Side-chain edits to a nanobody against a cyclic nucleotide-binding domain

An arginine, with its long stem and positively charged tip, stands out among the small and hydrophobic residues of one strand of the target, a cyclic nucleotide-binding domain-containing protein from Planctomycetota. The binder is a 120-residue nanobody. None of its variants has been made or assayed, and all structures and binding effects here are computed.

Target sequence: MLTRDFLRTVELFAPLSDKDADALIGIGREEIFQKGQVVFRERDPGAKLYLVLSGVVEIAKSGVSGAPAMSLARLGRGEILGEIAAFDGGPRSATAMAAVVQETRLFAWEMVDFNRYLAARPQAALIILSGLLKKLGTRLRKTSEAVQTLVRAL

Starting binder sequence: EVQLVESGGGLVQPGGSLRLSCTTSTSLFRFMDVGWYRQAPGKQRELVASISDDGKTIYADSMKGRFTISRDNARNTVFLEMNNLTTEDTAVYYCNAFRLLLPGLPFNYWGQGTQVTVSS

Numbering runs sequentially along each chain, without an antibody scheme. Each trial edits the incumbent, the best design so far, and is compared with it. The first incumbent is the starting binder, which has no reliably modelled position on the target.

Trial 1 changes Ser27 to Ala and Arg30 to His in CDR1, Asp53 to Pro in CDR2, and Leu102 to Phe in CDR3. Predicted affinity falls. Neither design docks convincingly, so no contact explains the loss, and the edits are dropped.

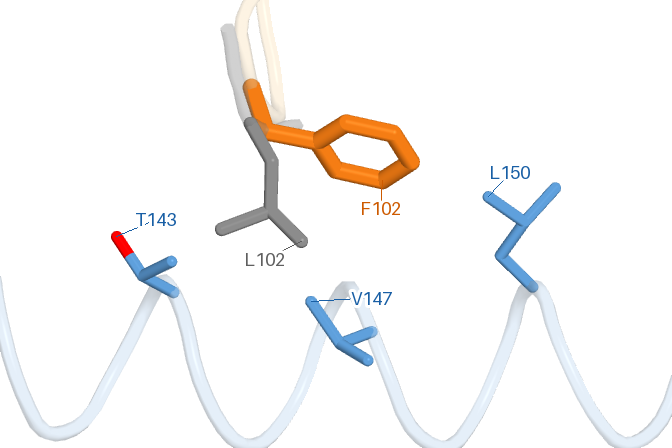
Binder Leu102 to Phe beside target Thr143, Val147 and Leu150, with the old side chain gray, the new one orange and target residues blue. These views use one predicted model apiece and draw its polar contacts as dashes; the description keeps to bonds found in a majority of the models.

Trial 2 combines Arg30 to Tyr in CDR1, Lys56 to His and Tyr59 to Val in CDR2, and Leu101 to Arg in CDR3, and underperforms in silico. The set redistributes charge across the loops, but the placement stays uncertain and no single edit can be blamed.

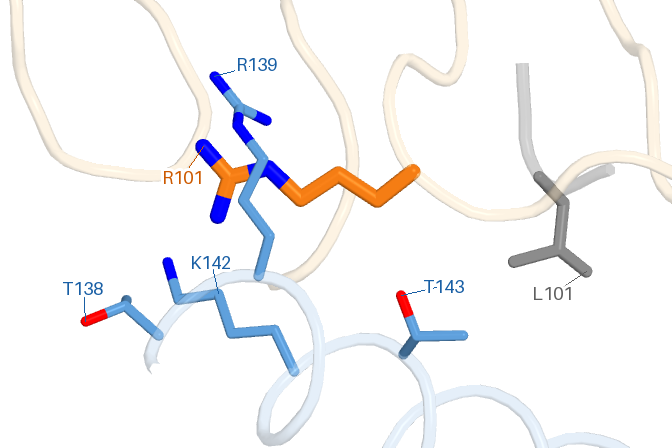
Binder Leu101 to Arg with target Thr138, Arg139, Lys142 and Thr143, the old binder overlaid on the new pose.

In trial 3, Leu28 to Ile in CDR1 gives a predicted loss. The edit moves a side-chain branch closer to the backbone, with no dependable interface in which to judge its fit.

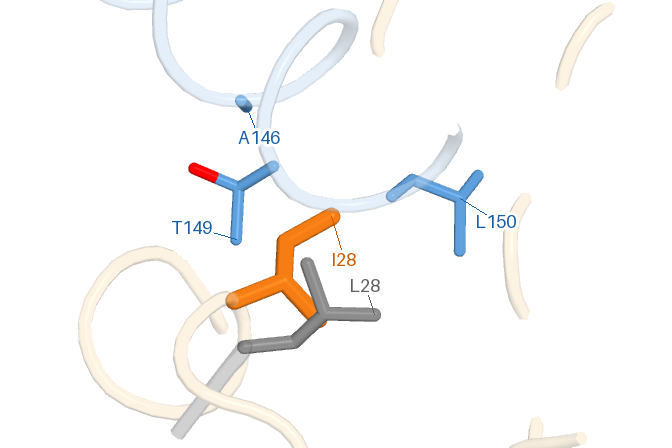
Binder Leu28 to Ile with target Ala146, Thr149 and Leu150.

Trial 4, Lys56 to Tyr in CDR2, scores below the incumbent. An aromatic ring replaces a flexible positive side chain, and the binding mode remains unresolved.

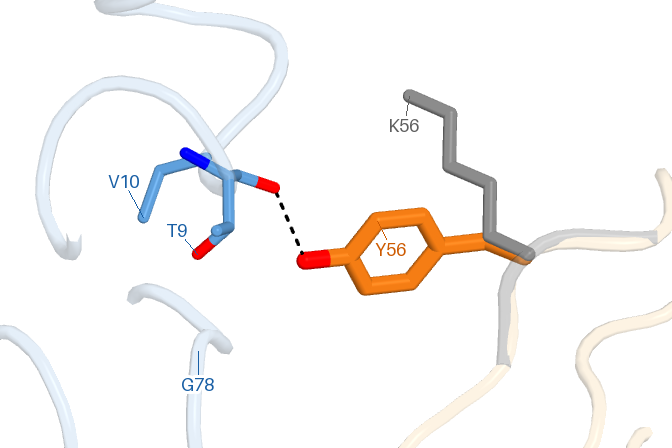
Binder Lys56 to Tyr with target Thr9, Val10 and Gly78, the old binder overlaid on the new pose.

Leu105 to Tyr in CDR3, the edit of trial 5, is predicted to be tolerated, with essentially no change. Neither side chain yields a credible complex, and the starting binder remains the incumbent.

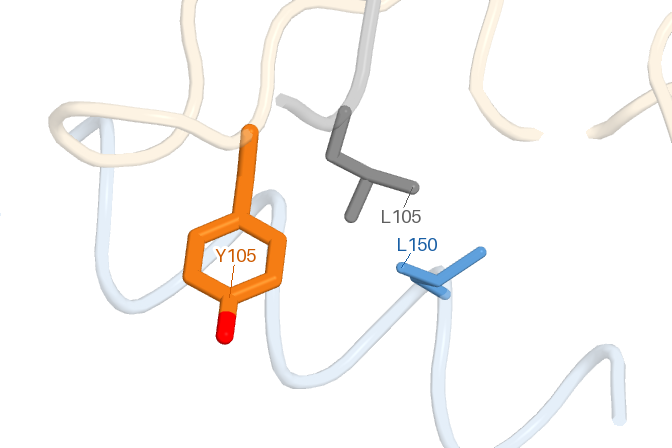
Binder Leu105 to Tyr with target Leu150.

Trial 6 makes four CDR3 edits: Phe98 to Leu, Gly104 to Asp, Leu105 to Ile and Asn108 to Asp. Predicted affinity rises, and all four are carried forward. The binder now has a well-defined pose, with Leu98 lying against Ser71, Ala73 and Arg74 of the target strand. Binder Asp108 grazes target Met70 and Ser71, while Asp104 and Ile105 make no consistent contact. Leucine may fit the strand better than a rigid ring does, but the gain belongs to the set as a whole.

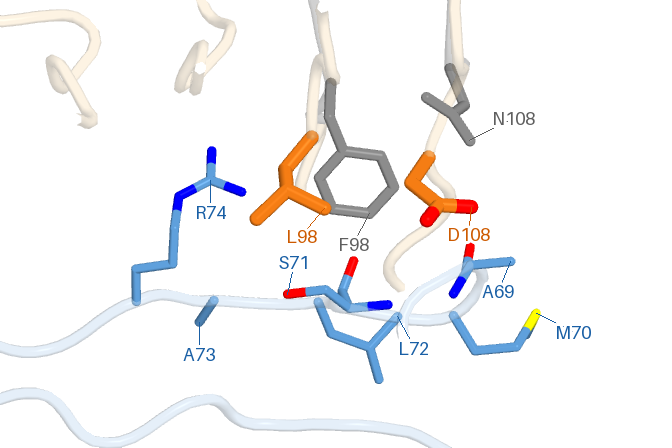
Binder Phe98 to Leu and Asn108 to Asp with target Ala69 through Arg74.

Trial 7 changes Asp108 to His in CDR3 and is predicted to be damaging. The aspartate only brushes target Met70 and Ser71, yet with histidine the pose becomes uncertain. A small, negative hydrogen-bond acceptor may suit this spot, although such light contact explains little.

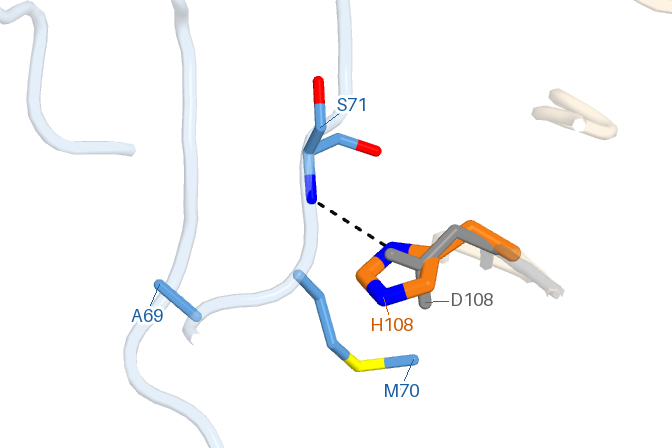
Binder Asp108 to His with target Ala69, Met70 and Ser71.

In trial 8, Asn96 to Phe at the base of CDR3 brings a large predicted loss. The asparagine hydrogen-bonds to target Arg74, and the variant has no reliable pose. Phenylalanine cannot replace that bond, and its bulk probably crowds the arginine.

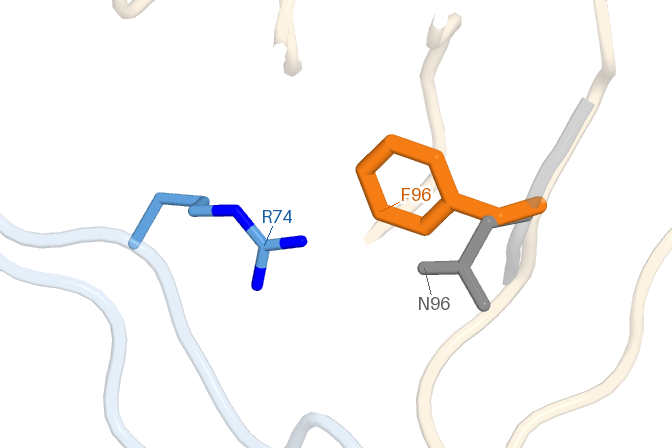
Binder Asn96 to Phe with target Arg74.

Trial 9 combines Phe31 to His in CDR1, Ser50 to Gln and Tyr59 to Gln in CDR2, and Pro103 to His in CDR3. It scores far below the incumbent and no longer docks convincingly. Beforehand, Phe31 rests on Glu145, Ala146 and Thr149 of a target helix, and Ser50 touches and hydrogen-bonds to Arg74. Tyr59 only skims target Gln102, and Pro103 has no stable partner. A more polar ring on the helix or a longer side chain beside the arginine could be responsible, but the trial cannot separate them.

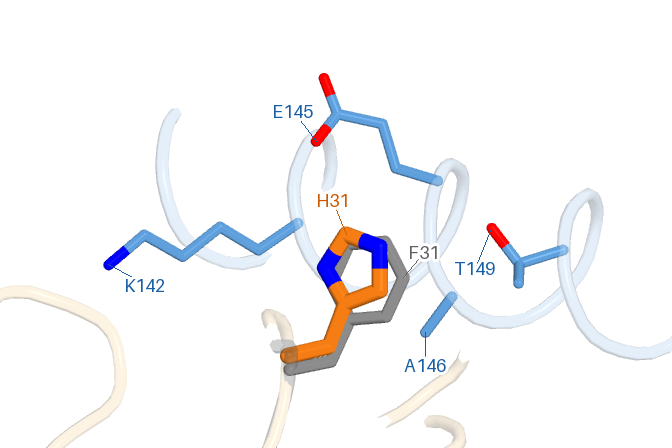
Binder Phe31 to His with target Lys142, Glu145, Ala146 and Thr149.

With Ile58 to Met in CDR2, trial 10, predicted affinity falls sharply. The isoleucine covers target Arg74, Leu75 and Gly76, whereas methionine leaves the complex ill-defined. Both are hydrophobic, which suggests that the compact, branched shape matters.

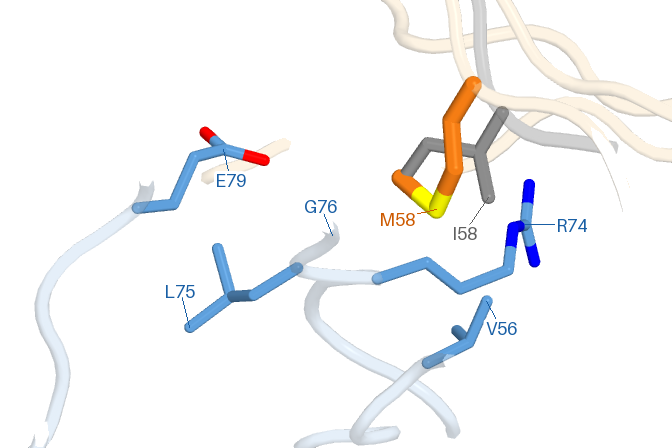
Binder Ile58 to Met with target Val56, Arg74, Leu75, Gly76 and Glu79.

Trial 11, Leu100 to Gly in CDR3, outperforms the incumbent in silico and replaces it. The leucine makes only marginal contact with target Thr143. The glycine lightly touches target Leu72 instead, and binder Asp108 now sits firmly against Ser71. Removing a little-used side chain seems to let the loop approach the strand.

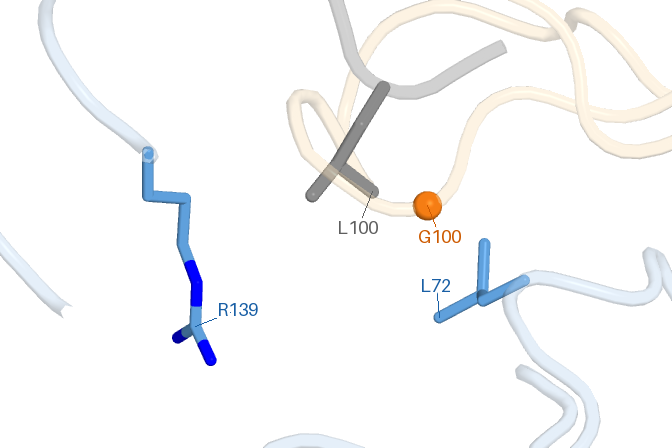
Binder Leu100 to Gly with target Leu72 and Arg139.

Trial 12 applies Leu28 to Ile in CDR1 to the new incumbent. It is predicted to be advantageous and is kept. Both side chains meet Ala146, Thr149 and Leu150 on the target helix, so the local contacts do not explain the gain. Elsewhere, binder Phe107 gains contact with Leu150, while Phe31 leaves Thr149 and Ser50 gives up its hydrogen bond to Arg74, suggesting a small repositioning. The same edit gave a predicted loss in trial 3, so its value depends on the surrounding sequence.

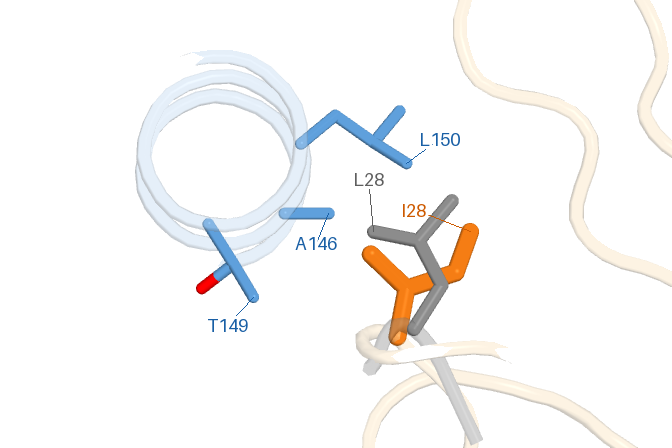
Binder Leu28 to Ile with target Ala146, Thr149 and Leu150.

In trial 13, Leu98 to Met in CDR3 underperforms in silico by a wide margin. Methionine keeps the leucine's contacts with target Ser71, Leu72 and Arg74 and adds Ala73. The binder framework, however, loses the hydrogen bond from Tyr37 to target Glu58 and the packing of Glu46 and Ala60 against target Val101. The longer side chain may tilt the binder enough to loosen these distant contacts.

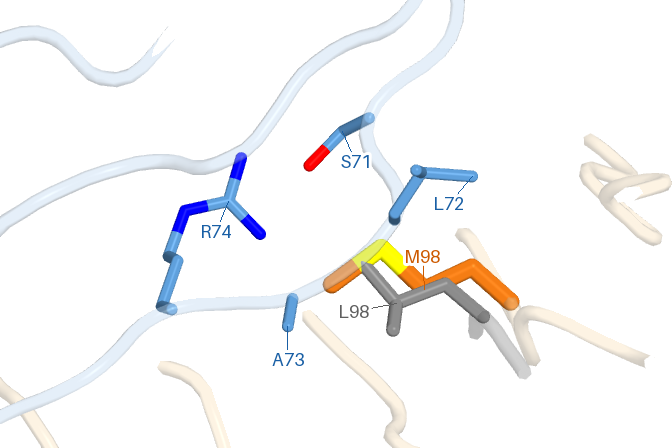
Binder Leu98 to Met with target Ser71, Leu72, Ala73 and Arg74.

Trial 14, Pro106 to Gly in CDR3, yields a predicted gain and becomes the incumbent. The proline presses on target Met70 and Leu72, which the glycine hardly reaches. In exchange, the backbone of binder Leu101 hydrogen-bonds to target Thr143, and binder Pro103 settles on Ile84 with a backbone hydrogen bond to Ser93. Added flexibility plausibly lets the loop tip find these partners.

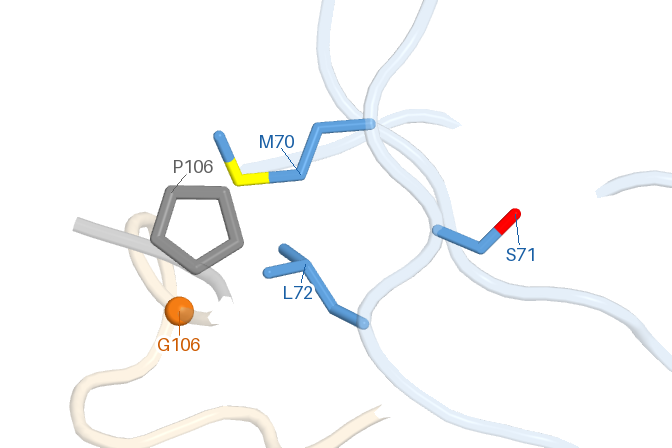
Binder Pro106 to Gly with target Met70, Ser71 and Leu72.

Trial 15 joins Val34 to Ile in CDR1 with Leu98 to Arg, Ile105 to Val and Asp108 to Ala in CDR3, and predicted affinity falls steeply. Arg98 retains target Ser71 and Arg74 but loses Leu72 and Ala73, and places its positive charge near that of Arg74. Ala108 forfeits the aspartate's packing on Met70 and Ser71 and its hydrogen bond to the Ser71 backbone. Ile34 loses a faint contact with Arg74, and Val105 one with Met70. Hydrogen bonds from binder Asp33 to Arg74 and Tyr37 to Glu58 also disappear, as does Glu46 packing on Val101. New contacts with target Val56, Val100 and Val101 do not compensate. Charge repulsion and the missing aspartate are plausible causes, though neither is isolated.

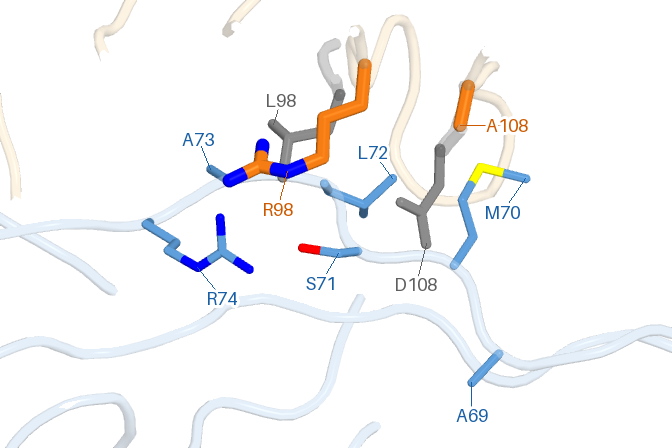
Binder Leu98 to Arg and Asp108 to Ala with target Ala69 through Arg74.

The best design is that of trial 14, which scores far above the start and has a confidently modelled interface. It carries Leu28 to Ile, Phe98 to Leu, Leu100 to Gly, Gly104 to Asp, Leu105 to Ile, Pro106 to Gly and Asn108 to Asp.

Final binder sequence: EVQLVESGGGLVQPGGSLRLSCTTSTSIFRFMDVGWYRQAPGKQRELVASISDDGKTIYADSMKGRFTISRDNARNTVFLEMNNLTTEDTAVYYCNALRGLLPDIGFDYWGQGTQVTVSS

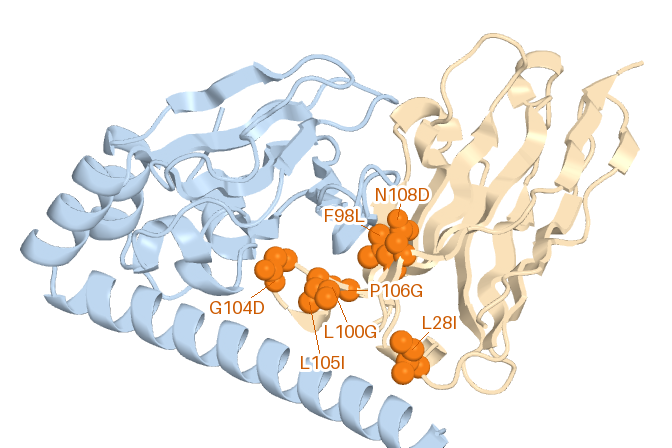
The final complex, with the target pale blue, the binder pale orange and side chains that differ from the start as orange spheres.

The predictions favor a binder that surrounds target Arg74, with hydrogen bonds from Tyr37, Asn96 and the Asp33 backbone, and packing from Leu47, Ser50, Ile58 and Leu98. Branched aliphatic side chains suit binder positions 58 and 98, and a small polar one suits 96. Along the same target strand, they favor Asp108 against Ser71 and glycines at 100 and 106, with the Gly100 backbone bonding to that of Leu72. The target helix takes hydrophobic cover from Ile28, Phe31 and Phe107, and salt bridges link binder Asp53 to target Lys142 and binder Lys56 to target Glu79, although most of these residues are not varied alone. The predictions argue against methionine at 58 or 98, phenylalanine at 96, histidine at 108 and, less certainly, a positive charge beside Arg74.